Designing a minibinder against a Chryseobacterium DUF3365 protein

The target was a DUF3365 domain-containing protein from the Chryseobacterium group, and the sequence used may be just one domain of it.

Target sequence: MKTNFNLLIVFVILIACGKKTESQASSKIEKEEKLFIPVLGKKYFNYDQIDFYHIEFDENNIIELDKNKDNSKIDKLRNDIIIGDFPENINEINFLKSMDKIGYSKKEIPKNKFPEIDKIFIEKTINESSTYACIPIYRDILGFKNKGKIIGIAKICFSCHQHRIIGTKVNDENFGQNGDYKKLEILLNQ

Starting binder, 65 residues: RKVRLILQLPDGQTFEARVDEDEVLRVLERLLDEFRNESDDPEARYRIDRTRDFAYRRFGRRRRR

Co-folded model of the target and the binder:
Amino acid sequence: MKTNFNLLIVFVILIACGKKTESQASSKIEKEEKLFIPVLGKKYFNYDQIDFYHIEFDENNIIELDKNKDNSKIDKLRNDIIIGDFPENINEINFLKSMDKIGYSKKEIPKNKFPEIDKIFIEKTINESSTYACIPIYRDILGFKNKGKIIGIAKICFSCHQHRIIGTKVNDENFGQNGDYKKLEILLNQ
Amino acid sequence: RKVRLILQLPDGQTFEARVDEDEVLRVLERLLDEFRNESDDPEARYRIDRTRDFAYRRFGRRRRR
């Protein structure tokens, strides 16, 4: 009946392993992932259509693209979209015409998925946020449209829990919190 | 205000810490330096350096825009 001592012994062993600056953080992450229910604010976009762009490739190949200083014009654009900060504003949308050349497939999100999209692309107030430090690889891009015009773009890295969202006045800093990265990944792959 | 910082390392390890929001970049730089100093693998060192670059762009973005 002394099961709590076993947890303490494991913790002490991890400390004794030496040079790593690792804290108790790794052992706690599994127990604290569902600590809060967020307060919801405004939706990011008033849209009537969503285009979904997806690219699949080996992560090592994109790192090699990123290392290469002599990339062609199209490969520079690919790197700027997949890893970099492009587009930086909603006026930089002409690249969407070249997404097939860059390597992204395109499909339209069915309208029956919009209620779940709206629960994800909405401002959230939370008690404690998570932030990831990693190399973002934006395999998944959403183009939000209203009456044929692009009004928003979201670049999503599901493995890295990072995003770049443009075209909204709503604060998106808490996007993906409360398990929403996983929910969106599942939704887009249905 | 505290945030949960998760660092994903090139070897697949994850490291988590709770840090003050205004200290995230400073803590990240210390962690990345420590892991870089432990690594003999040039590919891992490159990915650590690029992780630092992306962290600076994300958490220092206001100064650059």

The site combined a target strand, S129 to A133, the loop after it, C134 to P136, and a nearby helical surface bearing I63, D66 and K67. The binder's first strand paired with the target strand, while its second helix lay across the site. All structures and effects on binding here are model predictions, and experiments might show something different. Each variant was built from, and compared with, the best design so far, called the reference.

1. The mutation Y46->L replaced a tyrosine in the binder's second helix that packed against target I63 and K67 and hydrogen-bonded to D66. With it in place, predicted binding fell sharply, and the reference was kept. Leucine touched only I63. The binder shifted, losing the salt bridge from its E43 to target K67 and the backbone hydrogen bond from its Q8 to target A133. Leucine probably lacked both the reach of the ring and the hydroxyl needed to engage D66.

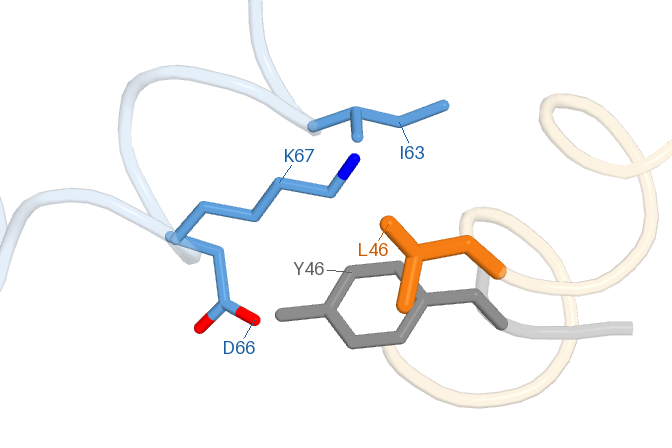
Y46->L beside target I63, D66 and K67, with the old side chain in gray, the new one in orange and target residues in blue. Throughout, dashed lines are the polar contacts of just the one model drawn; the text follows the consensus of the predictions, so the two can differ.

2. This variant combined I6->D and E38->W. I6, in the binder's first strand, made backbone hydrogen bonds to target T131 and A133 and packed against Y132, while E38, in the first helix, had no lasting target contact. Binding was expected to drop far below that of the reference, and neither mutation was kept. The variant could not be placed on the target with confidence. Aspartate suits strands poorly and would put a charge against Y132, which makes it a plausible cause, but the two mutations cannot be separated.

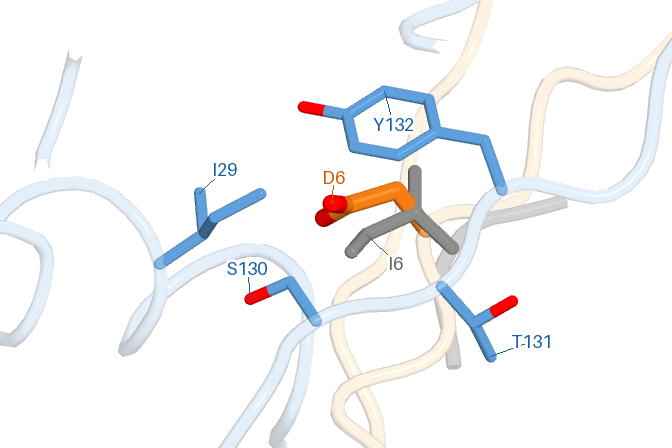
I6->D near target S130, T131 and Y132, with the variant laid onto the earlier design's pose.

3. T51->I changed a threonine in the binder's second helix that rested on target A133 and C134. Its predicted effect on binding was favorable, and this variant became the reference. Isoleucine kept both contacts and added target I135, and in the shifted pose binder F15 also met target I9. Exchanging a hydroxyl for more hydrocarbon likely gave a closer match to this nonpolar patch.

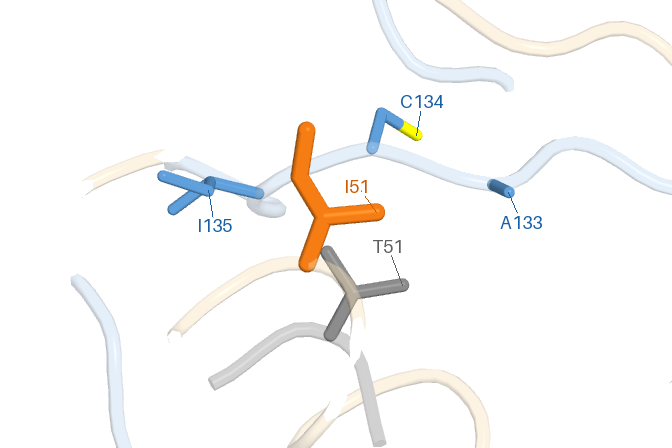
T51->I with target A133, C134 and I135.

4. E43->D and F59->W were made together in the binder's second helix. E43 formed a salt bridge with target K67 while sitting near the like-charged E64, and F59 packed on target T131. With both mutations in place, predicted binding rose, and the pair joined the reference. Aspartate kept the same charged neighbors, while tryptophan covered A133 as well as T131. As the pose adjusted, binder Q8 gained target C160, and binder F54 traded target I83 and I135 for Q162. The larger ring may have covered the strand better, but neither mutation was tested alone.

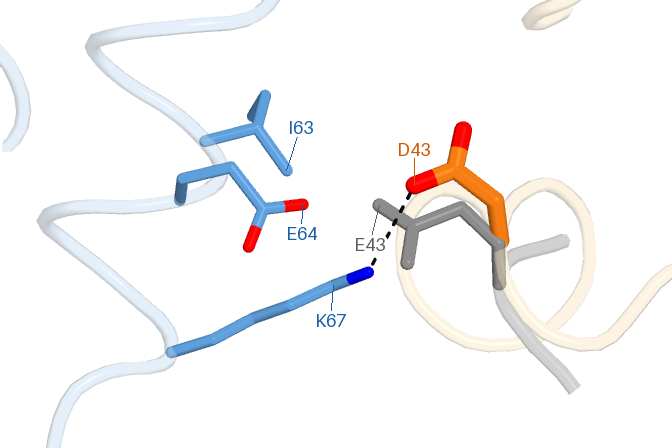
E43->D with target I63, E64 and K67.

5. D43->W replaced the binder aspartate that paired with target K67 and lay close to E64. Modelled binding decreased steeply relative to the reference, so aspartate stayed. Tryptophan packed against target I63, E64 and K67, but the salt bridge was gone and binder Q8 lost target C160. A bulky ring may fit poorly at this charged edge, where both smaller, acidic residues had been accommodated.

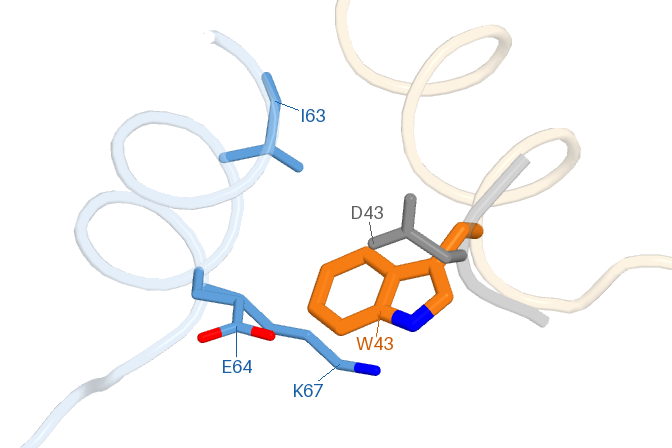
D43->W among target I63, E64 and K67.

6. R4->H altered the binder's first strand, where arginine made backbone hydrogen bonds to target S129 and T131 and both packed against and hydrogen-bonded to S130. The predicted effect on binding was negligible, and the reference stood. Histidine reproduced all of these interactions. Strand pairing runs through the main chain, so arginine's length and charge were probably not needed.

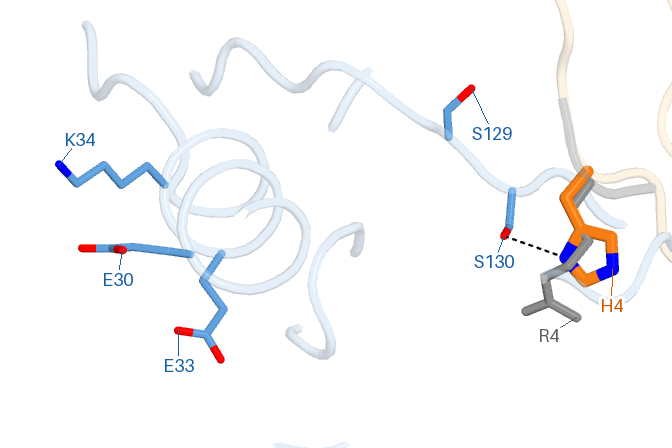
R4->H beside target S129 and S130, with E30, E33 and K34 also drawn.

7. E38->P changed a residue in the binder's first helix that had no stable contact with the target. With proline in place, predicted binding fell, and the mutation was dropped. Proline made no stable contact either, but the binder moved and its Q8 lost target C160. Proline lacks the backbone NH that helices use for hydrogen bonding, so it may have distorted the fold that supports the interface.

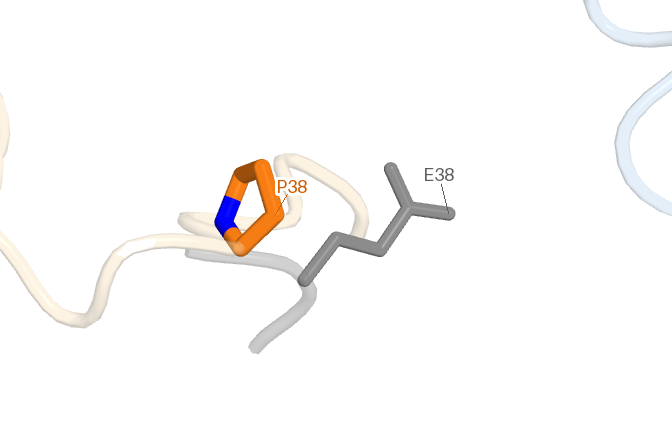
E38->P, with the old binder laid onto the new pose and no target residue close enough to draw.

8. K2->R swapped a lysine near the start of the binder's first strand that only grazed target E128. Binding was expected to stay about level with the reference, which was retained. Arginine found no consistent partner on the target. Exchanging one positive side chain for another at the fringe of the site apparently mattered little.

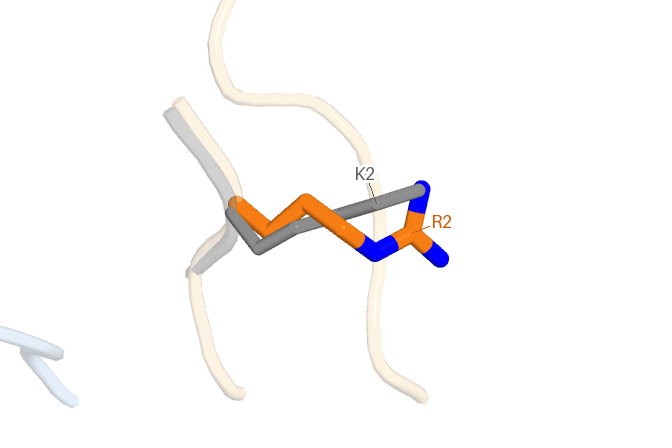
K2->R, with the old binder laid onto the new pose and no target residue within drawing range.

9. Y46->G returned to the binder tyrosine that lay against target I63 and K67 and hydrogen-bonded to D66. The predicted effect on binding was strongly unfavorable, and tyrosine stayed. Glycine held none of those contacts, and binder D43 lost its salt bridge to target K67 as the pose shifted. Glycine can also destabilize a helix, but leucine, a good helix former, had fared badly too. The missing ring and hydroxyl were the likelier common cause.

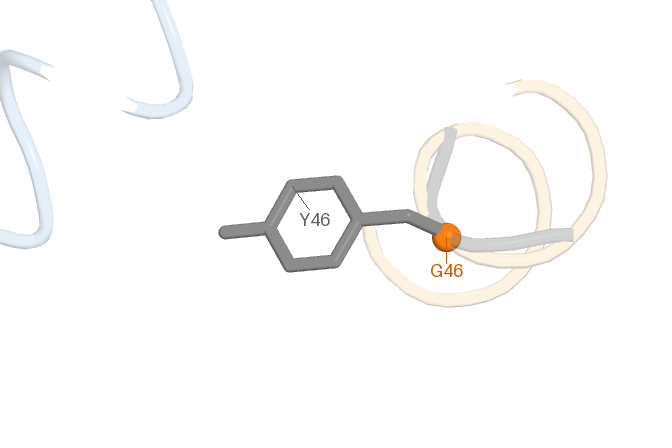
Y46->G, with the old binder laid onto the new pose and no target residue near enough to show.

10. V27->W replaced a valine in the binder's first helix that touched target F11, outside the main site. With this mutation, computed binding declined, and the reference was unchanged. Tryptophan kept no lasting target contact, and binder Q8 lost both target C160 and its hydrogen bond to the backbone of S159. The large ring may have disturbed the binder's own packing, though the contacts do not establish that.

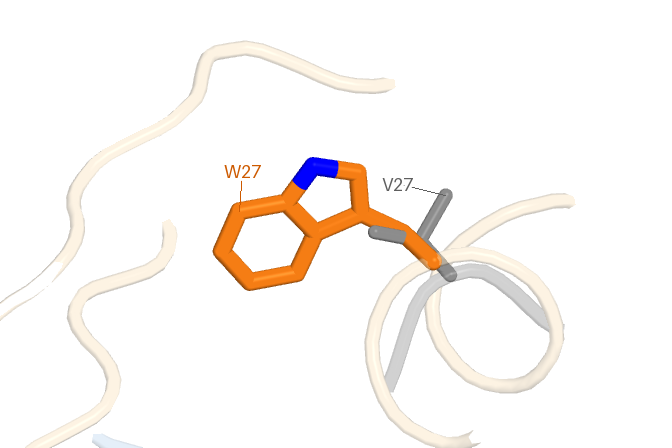
V27->W, with the old binder laid onto the new pose and no target residue close enough to draw.

11. R62->L changed an arginine late in the binder's second helix that had no regular partner on the target. Binding was predicted to remain about the same, and the mutation was not adopted. Leucine also stayed clear of the target, although binder W59 picked up target Y132. The position was probably too far from the surface for added hydrophobicity to help.

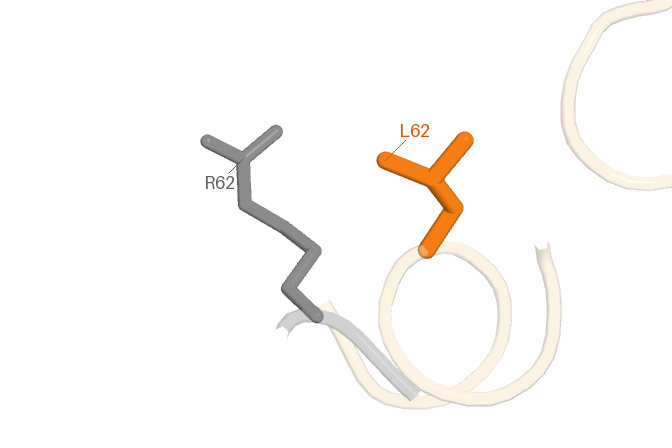
R62->L, with the old binder laid onto the new pose and no target residue nearby to show.

12. R4->N revisited the binder arginine that paired with the backbone of target S129 and T131 and contacted S130. The modelled effect on binding was essentially neutral, so arginine remained. Asparagine kept the backbone pairing and the packing on S130, but not the hydrogen bond to that serine. Together with the histidine variant, this suggested that the main chain did most of the work here.

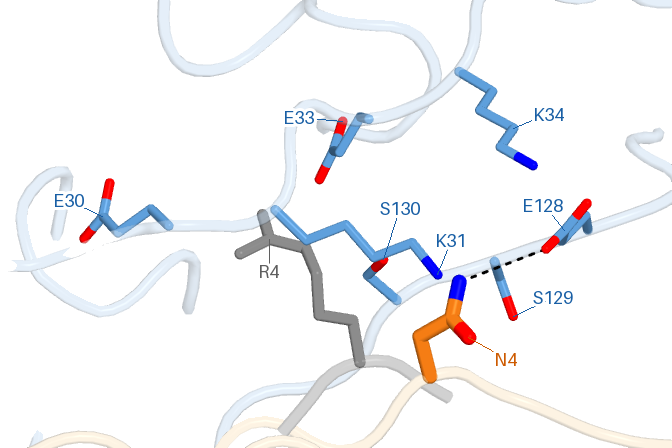
R4->N near target E128, S129 and S130, with E30, K31, E33 and K34 also drawn.

13. I6->M replaced the binder isoleucine that packed on target Y132 and made backbone hydrogen bonds to T131 and A133. With methionine in place, predicted binding weakened, and isoleucine was retained. Methionine preserved those contacts, but two residues along, binder Q8 lost target Y132, S159 and C160. Isoleucine's branched side chain favors a strand and may have helped keep Q8 positioned, a property that both methionine and aspartate lack.

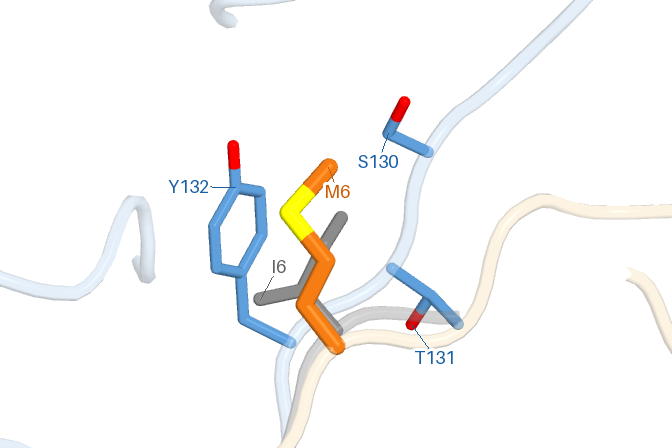
I6->M with target S130, T131 and Y132.

14. R50->M changed an arginine in the binder's second helix that formed a salt bridge with target D66 and packed against D66 and I135. Binding was expected to increase over the reference, and this variant took its place. Methionine gave up the salt bridge but kept the packing and reached target I62. Nearby, binder Y46 settled against target D66, binder R47 moved a hydrogen bond from target N60 to the backbone of E59, and binder D43 exchanged its salt bridge to target K67 for contact with I63. A flexible nonpolar chain between the two isoleucines was apparently worth more than the lost charge pairs.

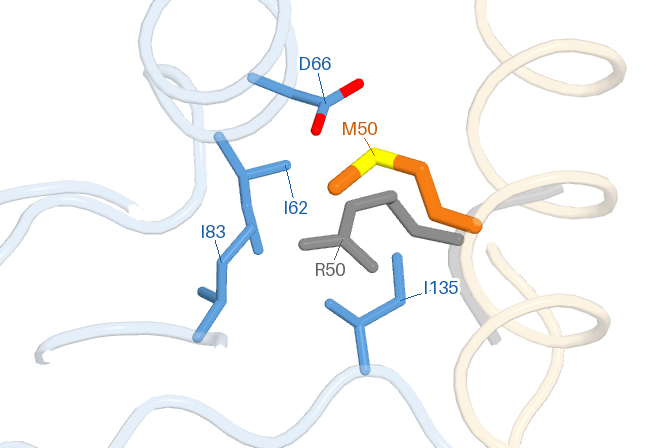
R50->M with target I62, D66, I83 and I135.

15. R58->Q altered an arginine in the binder's second helix that only brushed target T131 and Q162. Its predicted effect on binding was close to nil, and the reference was kept. Glutamine made only faint contact with Q162. Elsewhere, binder R4 gained a hydrogen bond to target S130, while binder R61 approached the like-charged target R164. Neither side chain at position 58 seemed engaged enough to matter.

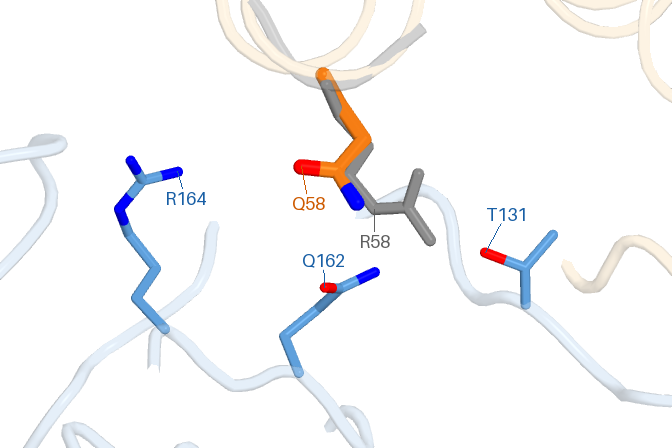
R58->Q near target T131, Q162 and R164.

The best design overall was variant 14, carrying E43->D, R50->M, T51->I and F59->W. Its predicted binding was far better than that of the starting binder, and its interface was modelled with confidence.

Final binder: RKVRLILQLPDGQTFEARVDEDEVLRVLERLLDEFRNESDDPDARYRIDMIRDFAYRRWGRRRRR

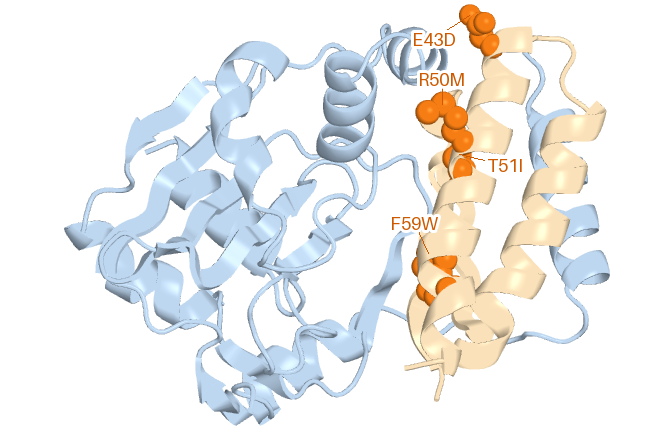
The whole final complex, with the target in pale blue, the binder in pale orange and side chains that differ from the start as orange spheres.

Against this target, the predictions favored a binder strand paired with target S129 to A133. Binder position 4 accepted several polar side chains, while position 6 did best with isoleucine against target Y132. Binder Q8 was never mutated, but several variants with weaker predicted binding lost its contact with target C160.

On the second helix, the predictions favored tyrosine at binder position 46 against target I63, D66 and K67, and nonpolar residues beside target I135: methionine at 50 and isoleucine at 51. Aspartate at 43 and tryptophan at 59 were favored as a pair. Binder R47 supplied a salt bridge to target E59, and binder R57 and R61 to target D85, though none was tested by mutation. The changes tried at binder positions 2, 58 and 62 made little difference. The predictions argued against shrinking binder Y46, replacing I6, putting tryptophan at 27 or 43, or placing proline at 38.